Scientist: The target is a tetratricopeptide repeat protein from an unclassified Vibrio: MKAYTKLLASLVLLSGAYGAPGFANTPELSDKTFRTVNKVQELIATEKYADALSKLNSALSSTSKKQYDRAVLLQQMGFLYSLQDDYPKAAKYFADALSLNALPVPVAQHVRYSLAQLYLAEGQFKKSVATMNEWFKIAETTEEKPQAHAYITLASAYVQ

The starting nanobody, numbered sequentially along its chain, is: QVQLVESGGGVVQPGRSLRLSCAASGSTFSIDRMGWYRQAPGKQRELVASIHVFLGLTNYADSVKGRFTISRDNSKNTMYLQMNSLKPEDTAVYYCYARAMAAIGGGKSGRTNYWGQGTQVTVSS

Co-folded model of the target and the binder:
């Protein structure tokens, strides 16, 4: 059995990506938060969303002042609400996670792109445009160049 | 206003592989989920695999876990189903499915489902 099959299949890999090799300047999650994220991923994989939400809320209320741990937990809230089609709450939690400025740039960029797509799908076109403009601005400071799908997303938001 | 076109079906021997493709066109920017369903003779249509378009998160029916892989090419609005280690019980018509947000047209929180025409997969000696 592949370990990746039991983890949430995101392009930005979850618990492994948050503290594992492959992310430049990546801070480490506390052991407690790392285990919480793993458990939440298992609960999501078996569609036990209420249990996942309970775990995340408990962790957020009891997490240390470590901003990275908090940003990761807020990102997980965004994933959870996205899976339940509650895009307004998903967007709120993704925005909260980004506001802490604690996510590694590649992870933050993935969250920002997802947020822009949520805004676009909800008809919040101005927010989608603003989010994509920030995404492109930050992409200019990285070695990864924007791909065609990012330009299509921005253009779609403007045409609306 | 979304059109889905499947391809890649066929007749294969047990243990072999097939790759299905589903090309989405039209007003595709509001598609938030895609997936594959299948319907065998005399059975109801069942979910095989799904993917959340924005997050890349996947889900699989227990009967195909470890053998099938769903993926998507964001640049082409094309979804794939890689089907390995095929069994006779995988014989079915496979349908591409997409869900799009209806709110783009003026409403909130509505969803519209789109289906392809289906592609036949037959696994037999």
């Amino acid at each position: 059995m592949k370990a990746y099959t039991k983890l949430l299949a995101s392009l930005v890999l979850l618990s492994g990506a948050y503290g594992a090799p492959g992310f430049a300047n990546t801070p480490e999650l506390s052991d407690k938060t790392f285990r919480t994220v793993n458990k939440v991923q298992e609960l999501i994989a078996t569609e036990k969303y209420a249990d996942a939400l309970s775990k995340l809320n408990s962790a957020l209320s009891s997490t240390s002042k470590k901003q990275y741990d908090r940003a990761v937990l807020l990102q997980q809230m965004g994933f959870l609400y996205s899976l339940q089609d509650d895009y307004p709450k998903a967007a709120k939690y993704f925005a909260d996670a980004l506001s802490l400025n604690a996510l590694p740039v590649p992870v933050a960029q993935h969250v920002r792109y997802s947020l822009a797509q949520l805004y676009l799908a909800e008809g919040q076109f101005k927010k989608s445009v603003a989010t994509m403009n920030e995404w492109f601005k930050i992409a200019e400071t990285t070695e990864e160049k924007p791909q065609a799908h990012a330009y299509i997303t921005l253009a779609s938001a403007y045409v609306q | 206003q979304v059109q889905l076109v499947e391809s890649g079906g066929g007749v294969v021997q047990p243990g072999r592989s097939l790759r299905l493709s589903c090309a989405a066109s039209g007003s595709t920017f509001s598609i938030d989920r895609m997936g594959w369903y299948r319907q065998a003779p005399g059975k109801q249509r069942e979910l095989v695999a799904s993917i959340h378009v924005f997050l890349g998160l996947t889900n699989y029916a227990d009967s195909v876990k470890g053998r099938f892989t769903i993926s998507r090419d964001n640049s082409k609005n094309t979804m794939y189903l890689q089907m390995n280690s095929l069994k006779p019980e995988d014989t079915a018509v496979y349908y591409c499915y997409a869900r799009a947000m209806a709110a783009i047209g003026g409403g909130k929180s509505g969803r519209t489902n789109y289906w392809g025409q289906g592609t036949q997969v037959t696994v037999s000696s």

Colleague: All the structures and outcomes here are computed predictions, plausible but not verified by measurement.

Scientist: What happens with F54S, in the binder's CDR2?

Colleague: It comes out far behind the starting design in the prediction. F54 lies against the target's Y87, Q117, L118 and A121, and its backbone hydrogen-bonds to target S114. The variant cannot be placed reliably, so its contacts are unknown, but serine is probably too small and polar to cover that patch. The starting design remains the incumbent, our best so far.

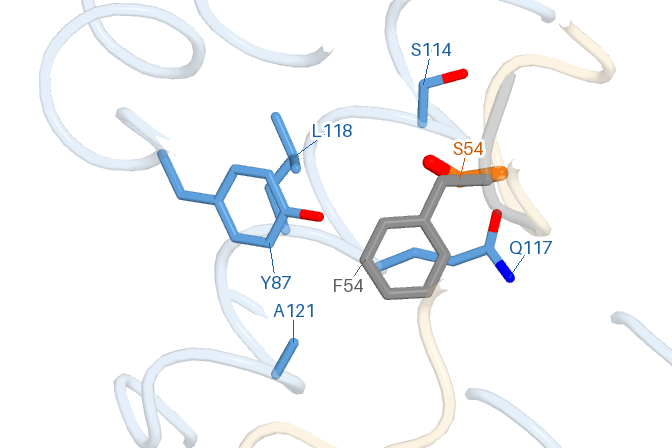
F54S laid onto the earlier pose, with the old side chain gray, the new one orange, and target Y87, S114, Q117, L118 and A121 blue. The close-ups each come from a single predicted structure, whose polar contacts are dashed; the discussion ignores those that don't recur across predictions.

Scientist: How about D32S, in CDR1?

Colleague: That also falls far behind. Binder D32 sits close to the target's D85, another negative charge, but it also touches target Y87 and hydrogen-bonds to it. Serine would remove the repulsion, yet the model finds no dependable arrangement. The bond to Y87 may outweigh the cost of the neighbouring charge, and serine may be too short to make it.

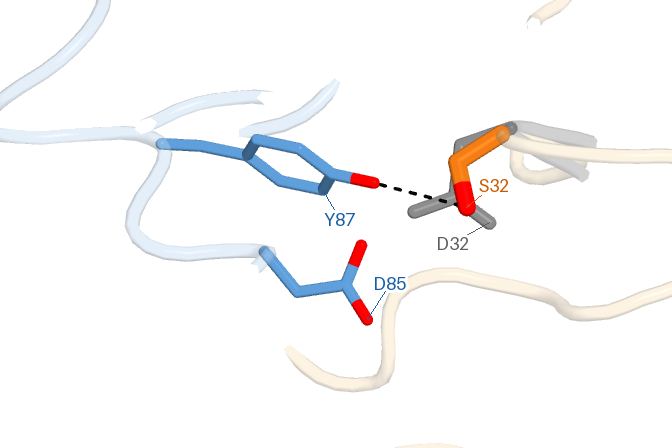
D32S beside target D85 and Y87.

Scientist: And R111N, in CDR3?

Colleague: The prediction puts it far behind. The arginine rests against target D85 and hydrogen-bonds to its backbone. With asparagine, the binder's placement is uncertain. A short, neutral side chain is presumably a poor substitute for a long, positive one beside this acidic residue.

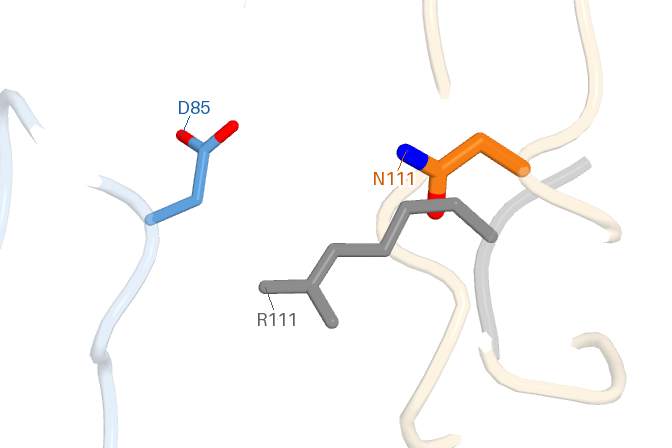
R111N beside target D85.

Scientist: What does F54Y do?

Colleague: It lands far behind, without a trustworthy pose. Tyrosine keeps the ring that meets target Y87, Q117, L118 and A121, adding only a hydroxyl. Taken with serine, this suggests that the site needs a nonpolar ring and has little room for a polar tip, which is costly to bury without a partner.

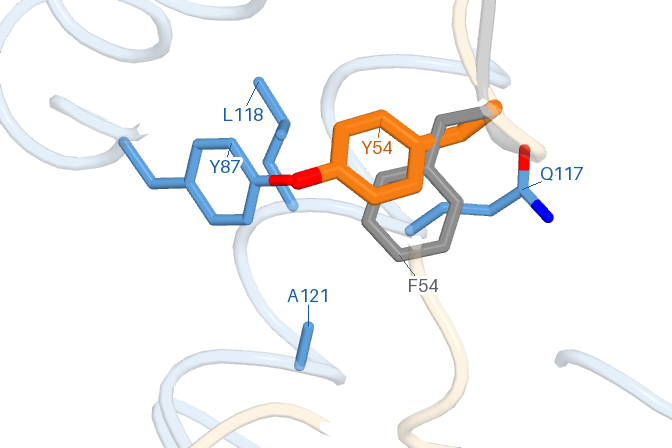
F54Y laid onto the earlier pose, among target Y87, Q117, L118 and A121.

Scientist: How does L57W, in CDR2, fare?

Colleague: It comes out ahead in the prediction and becomes the incumbent. Leucine touches target S10 and L83, while tryptophan keeps L83 and trades S10 for I44 and F79. Its broad ring plausibly covers more of this hydrophobic helical surface. Nearby, binder F54 gains contact with target S114 and loses A121.

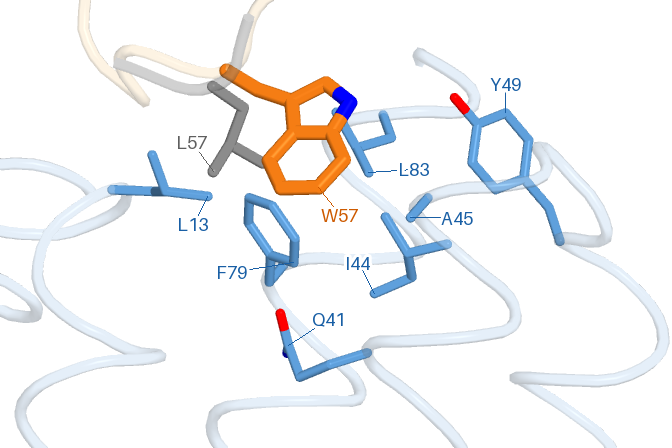
L57W with target residues including Q41, I44, F79 and L83.

Scientist: With W57 in place, what about L55F in the same loop?

Colleague: This variant comes out behind. In the incumbent, leucine touches target F79 and S82, and phenylalanine extends that to F94, S114 and L118. Its neighbours adjust, however. Binder R33 loses its hydrogen bond to the backbone of target L83, F54 swaps target S114 for A121, and W57 swaps target I44 for S82. The bulky ring may gain its contacts at their expense.

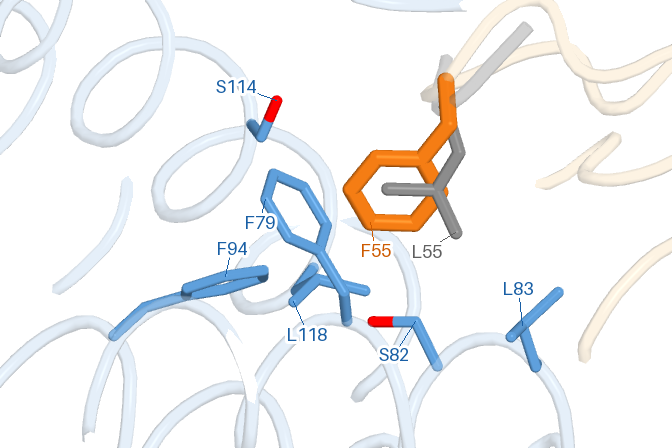
L55F among target F79, S82, L83, F94, S114 and L118.

Scientist: Where does R33Y, in CDR1, end up?

Colleague: Behind the incumbent, and in a different predicted pose. Arginine forms a salt bridge with target D85 and a hydrogen bond to the backbone of L83. Tyrosine instead lies against target Q41. Those polar links likely help set the binder's orientation, and a neutral ring cannot replace the charge pairing.

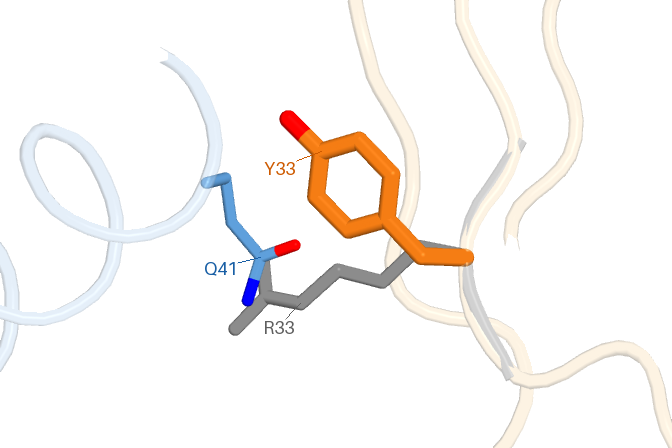
R33Y near target Q41, with the old binder laid onto the new pose.

Scientist: What comes of S109R, in CDR3?

Colleague: It moves ahead in the prediction, so the incumbent now carries L57W and S109R. Serine and arginine both hydrogen-bond to the backbone of target A121. The pose shifts, and binder R111 settles against target D85. With the mutated residue's own contact unchanged, the contacts don't clearly explain the gain.

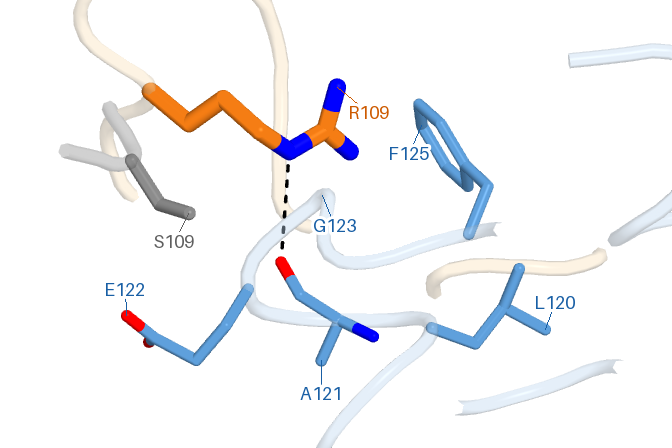
S109R near target L120, A121, E122, G123 and F125.

Scientist: And R99K, also in CDR3?

Colleague: That drops far behind. R99 makes a salt bridge with target D85, and although lysine keeps the charge, no convincing complex emerges. Arginine reaches farther and ends in a flat group that can donate several hydrogen bonds, so this site may depend on geometry as well as charge.

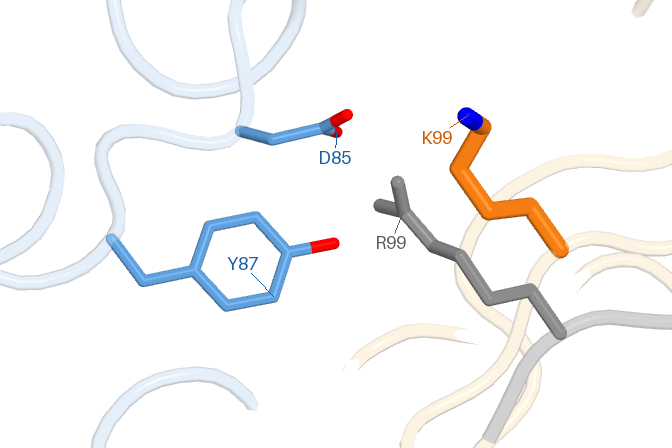
R99K beside target D85 and Y87.

Scientist: Back in CDR2, what does L55I do?

Colleague: It comes out far ahead in the prediction and joins L57W and S109R in the incumbent. Isoleucine keeps target F79 and S82 and adds L83 and F94. Binder H52 now nestles against target L83 and Y87, and F54 regains target A121. Some contacts go: binder F29, W57 and M101 lose target Q160, A45 and A121, respectively.

Phenylalanine also reaches F94, so that contact alone is an unlikely explanation. Isoleucine is the same size as leucine but branches nearer the backbone, a shape that may let the whole loop sit more snugly.

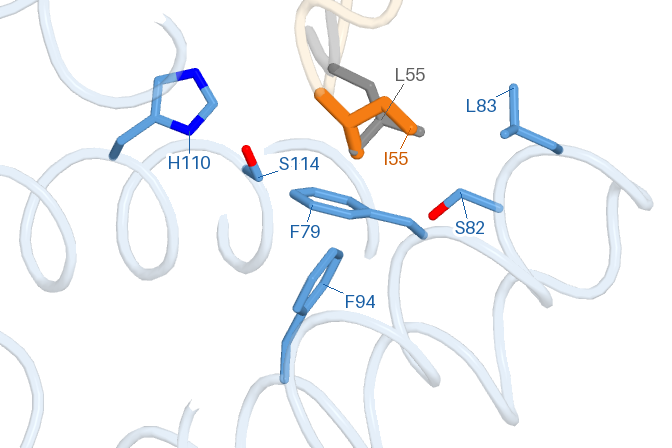
L55I among target F79, S82, L83, F94, H110 and S114.

Scientist: How does R111K compare?

Colleague: It comes out about level, so the incumbent keeps arginine. Here R111 leans on target D85, whereas lysine forms a salt bridge with it, to no clear advantage. Given the asparagine result, I infer that this position needs a long, positive side chain, and that either will do.

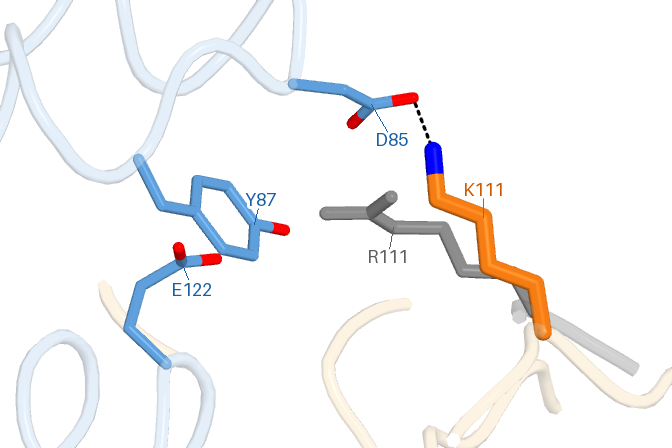
R111K with target D85, Y87 and E122.

Scientist: What about R99K now that I55 is present?

Colleague: Again the prediction leaves it far behind. The incumbent's arginine still pairs with target D85, and the lysine variant still has no reliable placement. The change in CDR2 apparently cannot compensate for losing this arginine.

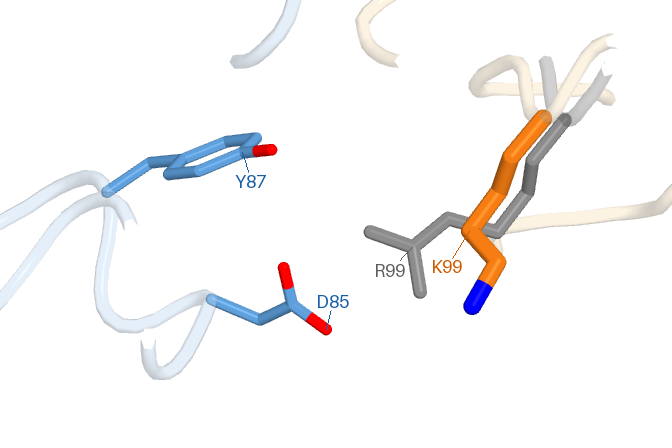
R99K in the I55 design, beside target D85 and Y87.

Scientist: What happens with D32M?

Colleague: It trails by a wide margin. Methionine touches target Y87 and A121 but cannot keep aspartate's hydrogen bond to Y87. The pose shifts, and binder H52 loses both its hydrogen bond and its packing with Y87. Binder F29 trades target S156 for Q160, while binder R99 and M101 gain contact with target D85 and Y87, respectively. Serine and methionine both remove the like charge and both fall far behind, which suggests that the hydrogen bonding around Y87 matters more.

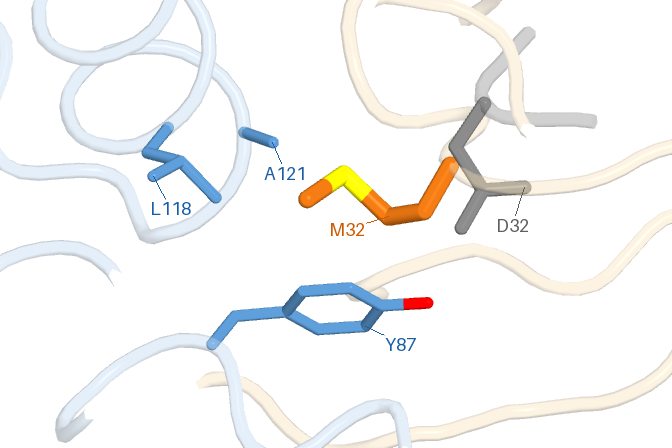
D32M with target Y87, L118 and A121.

Scientist: And M101Q, in CDR3?

Colleague: The prediction is essentially a tie, and methionine stays. In the incumbent it only grazes target A121, and glutamine just brushes target Y87. Neither is much involved in the interface, which probably explains why added polarity makes so little difference.

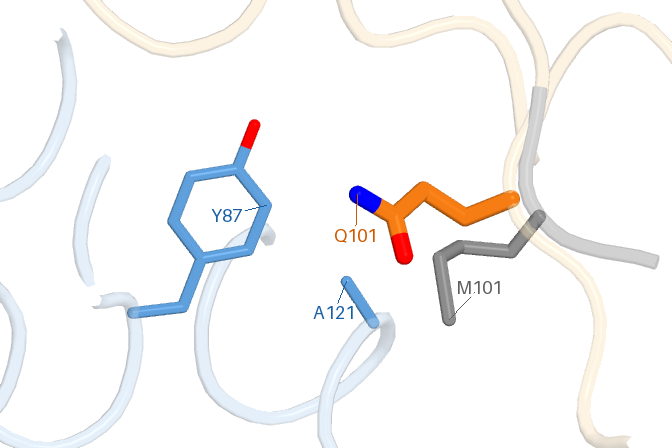
M101Q near target Y87 and A121.

Scientist: How does R99N fare?

Colleague: It comes out far behind, with no dependable pose. Asparagine is short and uncharged, so it cannot reproduce the salt bridge to target D85. Together with lysine, it points to a need for arginine's particular combination of charge, reach and shape.

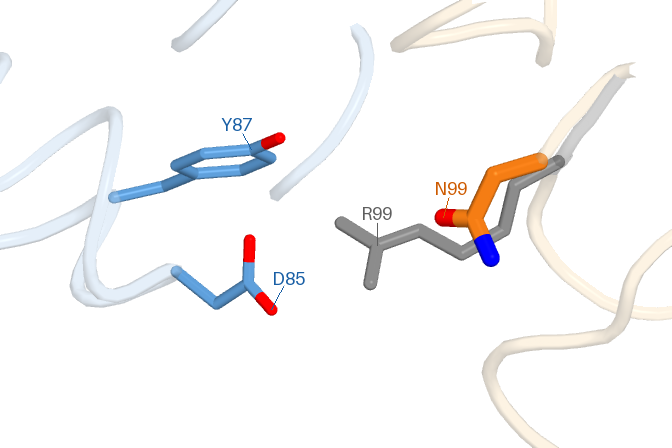
R99N laid onto the earlier pose, beside target D85 and Y87.

Scientist: What does F29S, in CDR1, do?

Colleague: It runs about even with the incumbent and is not carried forward. Phenylalanine rests against target L120 and S156, while serine hydrogen-bonds to S156. Binder W57 also picks up target S10. The new contacts may offset the lost ring, or this position may simply contribute little.

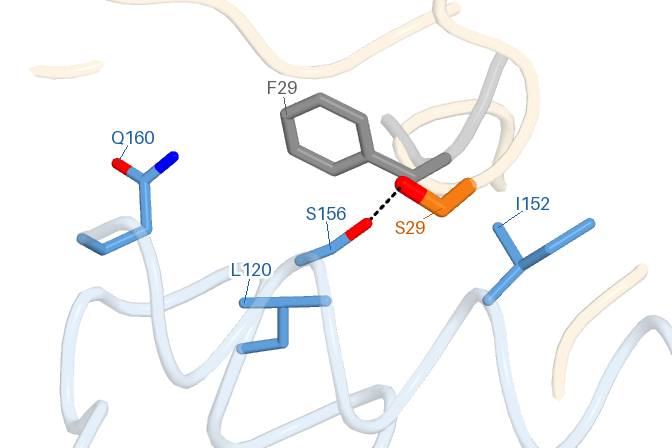
F29S with target L120, I152, S156 and Q160.

Scientist: Which design is best overall?

Colleague: The one carrying the mutations L55I, L57W and S109R. It comes out far ahead of the start in the prediction, and its interface is modelled with confidence: QVQLVESGGGVVQPGRSLRLSCAASGSTFSIDRMGWYRQAPGKQRELVASIHVFIGWTNYADSVKGRFTISRDNSKNTMYLQMNSLKPEDTAVYYCYARAMAAIGGGKRGRTNYWGQGTQVTVSS

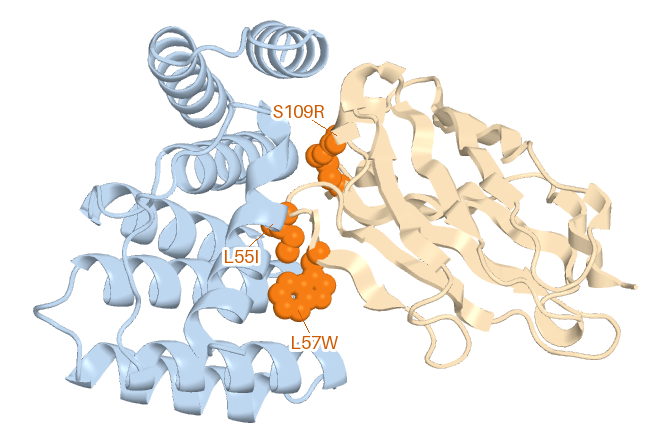
The final complex, with the target pale blue, the binder pale orange, and the side chains from L55I, L57W and S109R as orange spheres.

Scientist: So what does this target want from a binder?

Colleague: The predictions favor a well-fitted hydrophobic CDR2 against the target's helices. That means phenylalanine at binder position 54 against target Y87, Q117, L118 and A121, isoleucine at 55 against target F79, S82, L83 and F94, and tryptophan at 57 across target Q41, I44, F79 and L83.

They also favor a specific polar arrangement beside it. Binder R33 and R99 form salt bridges with target D85, supported by arginine or lysine at 111, while binder D32 and H52 hydrogen-bond to target Y87, although no variant tests H52. Arginine is preferred to serine at binder position 109 for unclear reasons, and positions 29 and 101 tolerate the polar replacements tried.

In the binder, the predictions argue against shrinking F54 or adding a hydroxyl to it, putting phenylalanine at 55, removing the positive charges around target D85, treating lysine as equivalent to R99, or replacing D32 merely because it sits near a like charge.